The target is a DUF4124 domain-containing protein from Muribaculaceae. Its site combines a leucine-rich N-terminal helix, the loop that follows, and a group of strands bearing aromatic side chains.

Target sequence: MKTGKSHLLPLILGLLICLSCERSGYYNDDQRKRLDLLTATRWTEQSTDSHDPENPIECRQSWSFDKKGKASVTYKWTDKDGNTTYNETQYYDWTFTTENFAVIYLYSATHGDLFWLIEKLTADELRVKAAVMDPVLNPTIPQRRIVLQATMR

The binder is a 94-residue minibinder with two helices.

Starting sequence: QSLYYEVKEFKMKSKAYAAIIKILYYLIEETEEEIKEKEEEEEKSEENEKEIKELKEELKEIKALLILAQILFIRNVYKFFKKDGPILFRLANQ

Folding the sequences together gives this model.
């Protein structure tokens, strides 16, 4: 005869099966929106290095983030004549480190660590403060603002 | 891709597995005591012997679930530290 435990054991098995499954789709709406925005497009900053006014250099950095935790950046520098004087792609791993997805941790064995504190993230703009240490834990760490525009993948 | 959520999920699942394992140990202990009480009865009826056999079968089922729960608990720890251990180590040594 099955005792009172006979209904409990299948429930325990069912719970074990549920716990063994990979988590999926449990981000809240704001977290999901931030993830989708960050990974939907490339993020490009364009600036001009004019320390030599006769030879300005156009400097471009273009970032891509995927949902598997991989990121890349392509740096391209172009002189006034249209010649590319620097062109390099660097690879990082990335993750969000806070509950509100406000800090992007970028890390690479080759290129070191970088923390981006997100100030603004929309479909068109990613504005961050970049630091070499976590600026939430180290508020006096020097931080540099980077404003990036969404560009095509 | 959120290290925050990887840690949160690991903690939640670890607590759940630990609770299930505790429940299964309790059920084993209760079932073993029931068997002992029935085996120590002075009158050995056919119904009593049938109940002992059923309890022993149930004990085997509970023990199998305990082994499964322990395997799943260890698997969860292994997967978490394989995936997120290096990241956590890198952050701790900053």
């Amino acid at each position: 005869m099955k005792t009172g435990k006979s209904h409990l054991l299948p429930l325990i098995l069912g719970l074990l099966i549920c716990l063994s499954c990979e988590r999926s789709g449990y981000y809240n709406d704001d977290q999901r929106k931030r993830l989708d925005l960050l990974t939907a497009t490339r993020w490009t900053e364009q600036s001009t290095d004019s320390h030599d006014p006769e030879n300005p250099i156009e400097c471009r950095q273009s970032w891509s983030f995927d949902k598997k935790g991989k990121a890349s950046v392509t740096y391209k520098w172009t002189d006034k004549d249209g010649n590319t004087t620097y062109n390099e792609t660097q690879y990082y791993d990335w993750t969000f480190t806070t509950e509100n997805f406000a800090v992007i941790y970028l890390y690479s064995a080759t290129h070191g660590d970088l923390f981006w504190l997100i100030e603004k993230l929309t479909a068109d703009e990613l504005r961050v403060k970049a630091a070499v240490m976590d600026p939430v834990l180290n508020p006096t760490i020097p931080q540099r603002r980077i404003v990036l525009q969404a560009t095509m993948r | 891709q959120s290290l925050y959520y990887e840690v949160k999920e690991f903690k939640m699942k670890s607590k759940a597995y630990a609770a299930i394992i505790k429940i299964l140990y309790y059920l084993i202990e209760e079932t073993e005591e029931e068997i002992k009480e029935k085996e120590e009865e002075e009158e050995k009826s056919e119904e009593n012997e049938k109940e002992i056999k059923e309890l022993k079968e149930e004990l085997k089922e509970i023990k199998a679930l305990l082994i499964l729960a322990q395997i799943l608990f260890i698997r969860n720890v292994y997967k978490f530290f394989k995936k997120d251990g290096p990241i956590l180590f890198r952050l701790a040594n900053q």

All structures and outcomes here are computed rather than measured, so every effect on binding is a prediction. Target residues are always labelled as such, and all others belong to the binder. Each variant is built on the running best, initially the starting design, and compared with it.

Q: What does L3I/A18I do in the first helix?

A: Predicted binding is improved, and both substitutions are kept. I3 retains the backbone hydrogen bonds to target T95 and F96 and extends its packing from target T95 to T97. Position 18 makes no lasting contact before or after. The branched isoleucine may fit the threonines better, but neither substitution is tested alone.

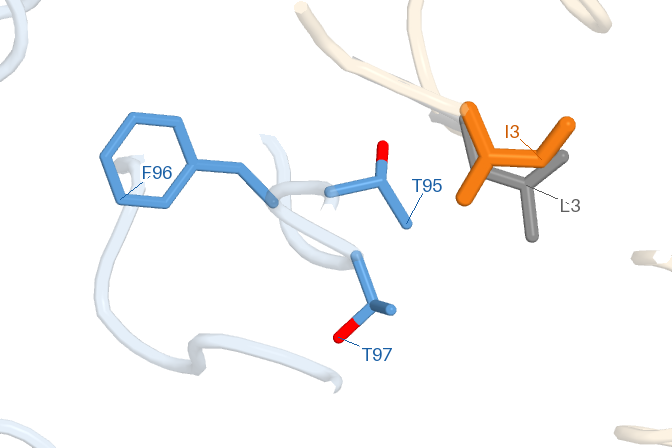
L3I beside target T95, F96 and T97, with the old side chain gray, the new one orange and target residues blue. Throughout, dashed lines are the polar contacts of just the one model drawn; some don't hold up in repeat predictions, and the text doesn't count them.

Q: How does E9N fare in the same helix?

A: Predicted binding is essentially unchanged, so E9 stays. The glutamate has no steady partner, and asparagine only grazes target G25. Elsewhere, R90 loses its hydrogen bond to the backbone of target S108.

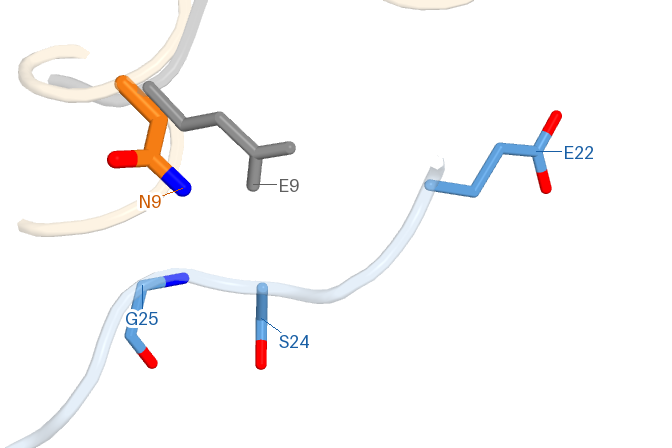
E9N near target E22, S24 and G25.

Q: What happens with Q1N at the N-terminus?

A: The variant ranks higher and becomes the running best. N1 preserves the glutamine's contacts with target Y27, G69 and W94 through F96, and its backbone gains a hydrogen bond to target T95, although Y5 loses contact with target F101. The shorter amide may seat the terminus better against the strand.

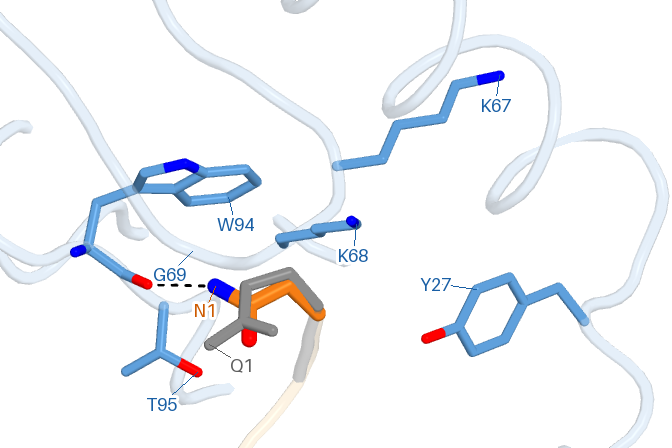
Q1N among target Y27, G69, W94 and T95.

Q: What is the effect of L65E/I87V in the second helix?

A: It ranks about the same and is not adopted. E65 still touches target L9 but gives up target L13, while V87 lies against target Y105 and Y107 as isoleucine does. Both positions appear to tolerate some change.

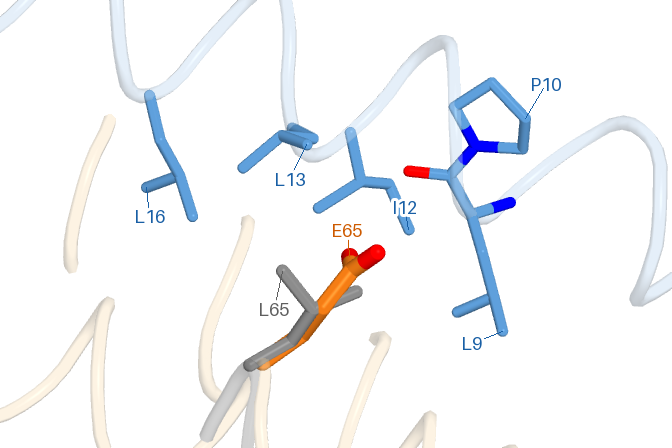
L65E facing target L9, I12, L13 and L16.

Q: How does N1Q/N76H compare?

A: Predicted affinity decreases, and the running best stands. Q1 loses packing against target G69 and T95 and hydrogen bonds to target Y27 and W94. Position 76, in the second helix, has no steady contact either way. The reversal at position 1 is the likelier cause, since Q1N helps on its own.

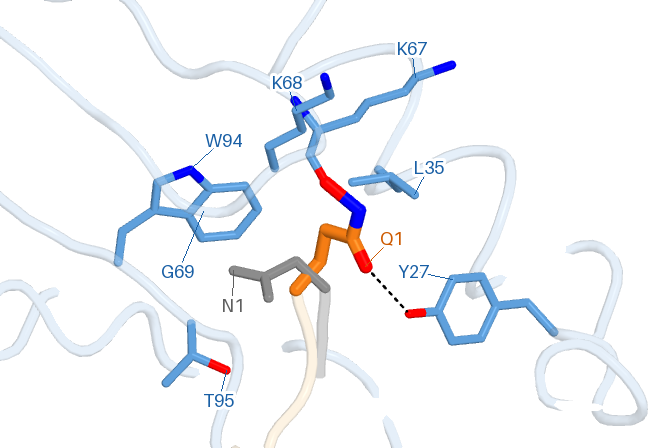
N1Q near target Y27, G69, W94 and T95.

Q: What follows from Y4S/R90E?

A: The variant ranks far worse and is dropped. In the running best, Y4 rests against target T98 and hydrogen-bonds to target E99, while R90 contacts target Y107 and S108 and forms a salt bridge with target D113. The variant cannot be placed reliably, so its contacts are unknown. Lost aromatic packing and repulsion between E90 and target D113 are both plausible causes.

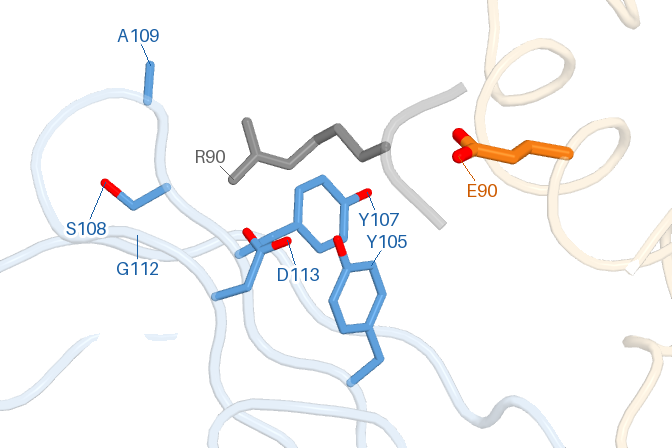
R90E overlaid on the earlier design's pose, near target Y105, Y107, S108 and D113.

Q: Where does N1S/K79L rank?

A: It ranks lower, so neither substitution is kept. Serine retains hydrogen bonds to target W94 through F96 but lacks the asparagine's packing and its bond to target Y27. In the second helix, leucine cannot replace the salt bridge from K79 to target E22. Either loss could matter, and a new hydrogen bond from Y17 to target S20 apparently does not compensate.

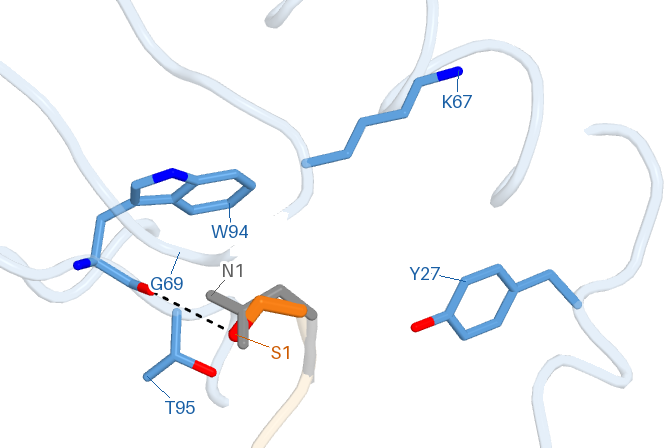
N1S beside target Y27, G69, W94 and T95.

Q: What does Y5M/E9H do in the first helix?

A: Predicted affinity increases, and both substitutions join the running best. M5 gives up the tyrosine's hydrogen bond to target Q31 but touches target F101 as well as Y27. Where E9 only brushes the loop, H9 lies against target G25 and Y26 and hydrogen-bonds to the latter's backbone. Nearby, S2 gains a backbone hydrogen bond to target Y27, and K8 a salt bridge to target E99. Flexible methionine and the polar histidine ring may fit this region more closely, though their contributions cannot be separated.

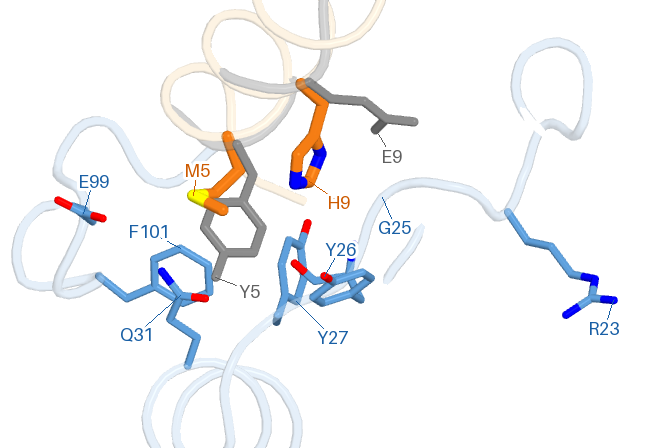
Y5M/E9H among target G25, Y26, Y27, Q31 and F101.

Q: How does L27F/E54R fare opposite the target's N-terminal helix?

A: Predicted binding is about level, and the running best stays. F27 spreads across target K5, L8 and L9, whereas leucine reaches only target L8. R54 loses the glutamate's faint contact with target K2. Broader contact brings no net gain in this pairing.

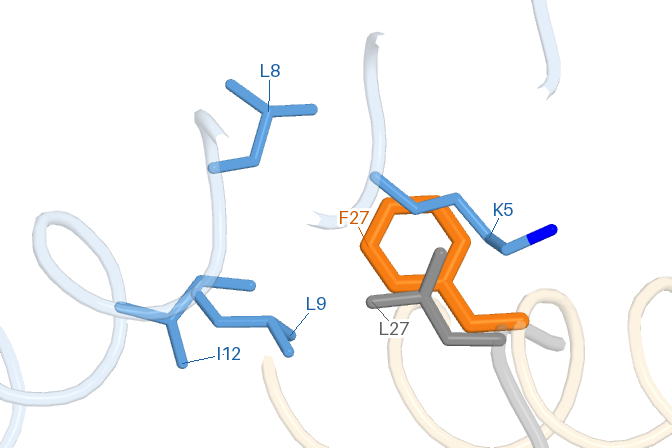
L27F facing target K5, L8, L9 and I12.

Q: What about L27A/I87A?

A: This variant is inferior by the score and is set aside. A27 touches target K5 instead of L8, A87 still meets target Y107, and R90 loses its contacts with target Y105. Alanines probably bury less nonpolar surface, but the cost cannot be assigned to either position.

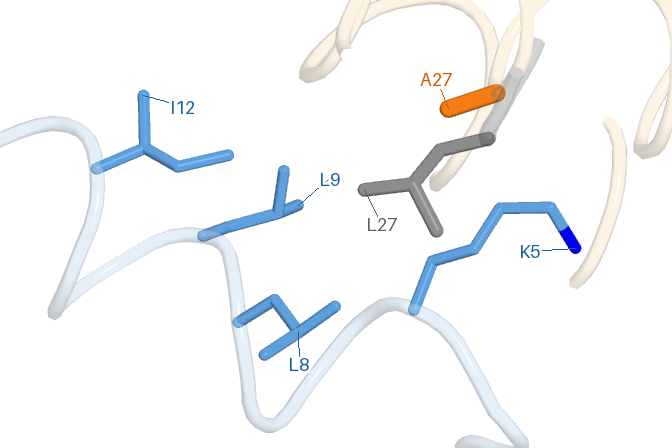
L27A beside target K5, L8, L9 and I12.

Q: What happens with K79A/R90D?

A: Predicted binding is greatly reduced, and the variant is discarded. It removes the positive charges that pair with target E22 and D113, along with the long arginine side chain lying against target Y105 and Y107. No trustworthy arrangement of the complex emerges, so the explanation is tentative, but both variants with an acid at position 90 suggest a charge mismatch.

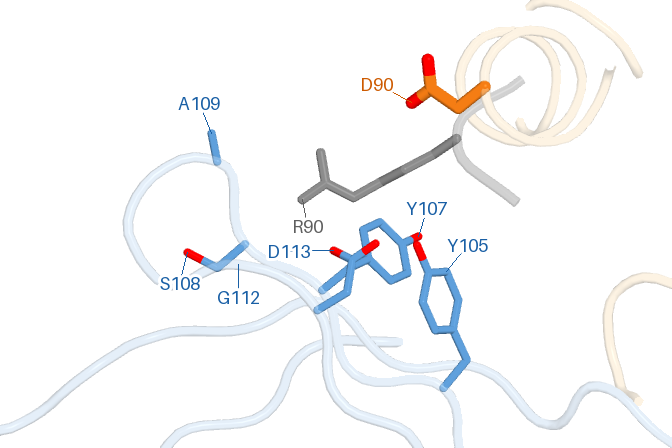
R90D superimposed on the earlier design's pose, near target Y105, Y107 and D113.

Q: How does S2I/H9L compare?

A: It ranks far lower and is not carried forward. I2 adds packing against target Y27, L35 and F96 but loses the backbone hydrogen bond to target Y27, while N1 loses its bonds to target Y27 and F96. Leucine at position 9 meets target S24 in place of G25 and Y26. The added hydrophobic bulk may disturb the terminus, and losing the histidine's hydrogen bond may also count.

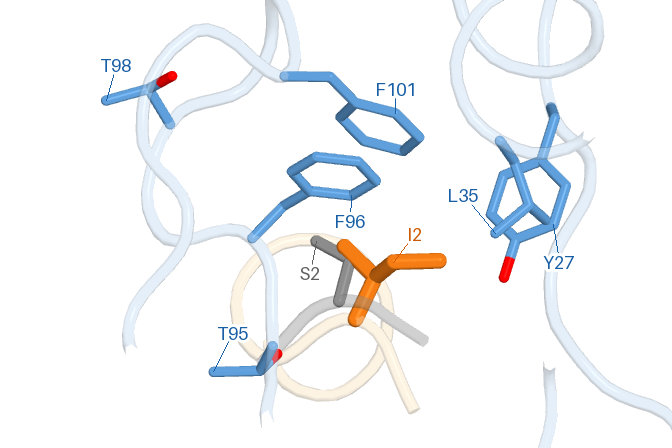
S2I among target Y27, L35, F96 and F101.

Q: What is the effect of I23A/L68I, one substitution in each helix?

A: Predicted affinity decreases sharply, so the running best stands. Beforehand, I23 only skims target I12, and L68 rests against target L16. The variant's placement is too uncertain to assign contacts, and the old ones do not explain so large a drop. Altered packing between the binder's helices is one possibility.

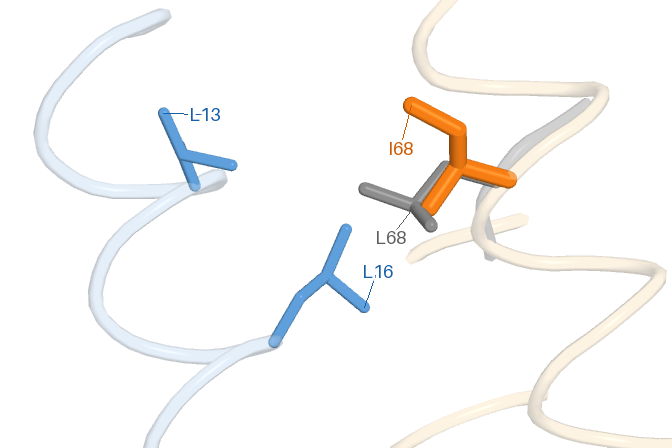
L68I overlaid on the earlier design's pose, beside target L13 and L16.

Q: What does Q94V do at the C-terminus?

A: Predicted binding is effectively unchanged, and Q94 stays. Valine keeps contact with target F115 and trades a hydrogen bond to target D113 for packing against target Y105 and D113. The exchange seems roughly even.

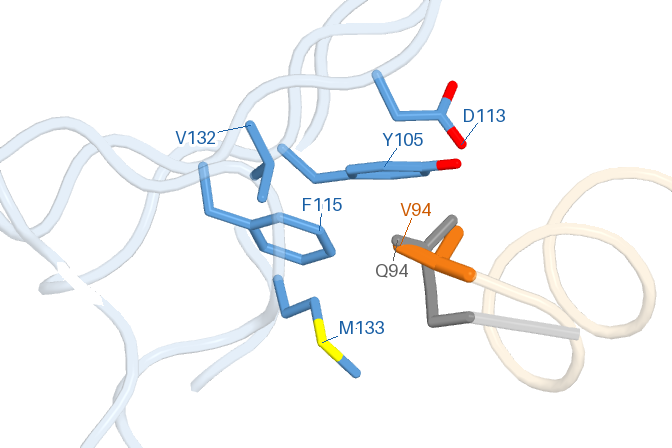
Q94V near target Y105, D113 and F115.

Q: Where does L27A/K79E rank?

A: It ranks worse and is not kept. A27 leaves target L8 and scarcely reaches target K5. E79 loses the salt bridge to target E22, whose charge it now shares. Both losses may contribute, despite new contacts from H9 to target E22 and R23.

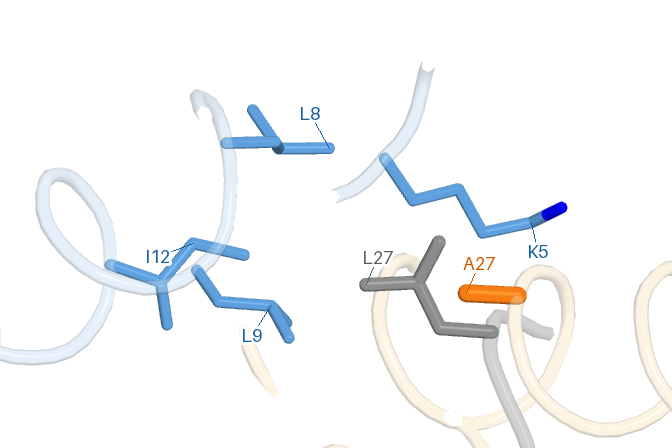
L27A opposite target K5, L8, L9 and I12.

The overall best design carries Q1N/L3I/Y5M/E9H/A18I. It ranks far higher than the start, and its interface is predicted with confidence.

Final sequence: NSIYMEVKHFKMKSKAYIAIIKILYYLIEETEEEIKEKEEEEEKSEENEKEIKELKEELKEIKALLILAQILFIRNVYKFFKKDGPILFRLANQ

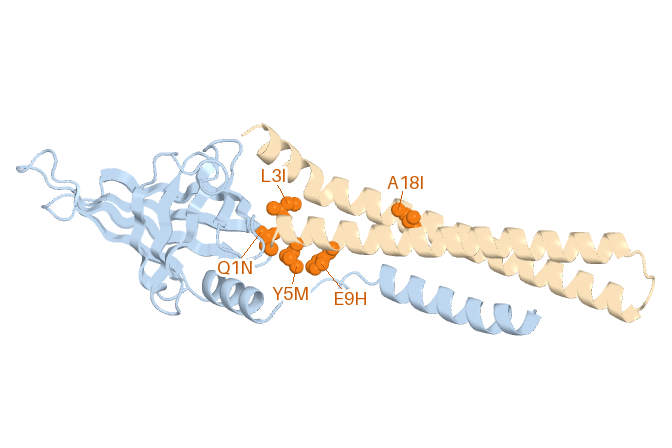
The final complex, with the target pale blue, the binder pale orange and side chains that differ from the start as orange spheres.

The predictions favor a binder whose N-terminus hydrogen-bonds along target W94 through F96. Asparagine over glutamine at position 1 is the best-supported preference, because that substitution is tested alone. Paired substitutions point to a small serine at 2, isoleucine at 3, tyrosine at 4, methionine at 5 against target Y27 and F101, and histidine at 9 against target G25 and Y26.

Along the target's leucine-rich helix, the favored design presents nonpolar side chains, including I20, L24, L27, L68 and L72. It also keeps positive charges at 79 and 90, opposite target E22 and D113. Positions 65 and 94 appear more permissive, and F27 and V87 are tolerated in the pairs tried. With the caution that each comes from a double substitution, the predictions argue against an acid at 90, loss of the lysine at 79, alanine at 27, hydrophobic replacements at 2 and 9 together, and I23A/L68I.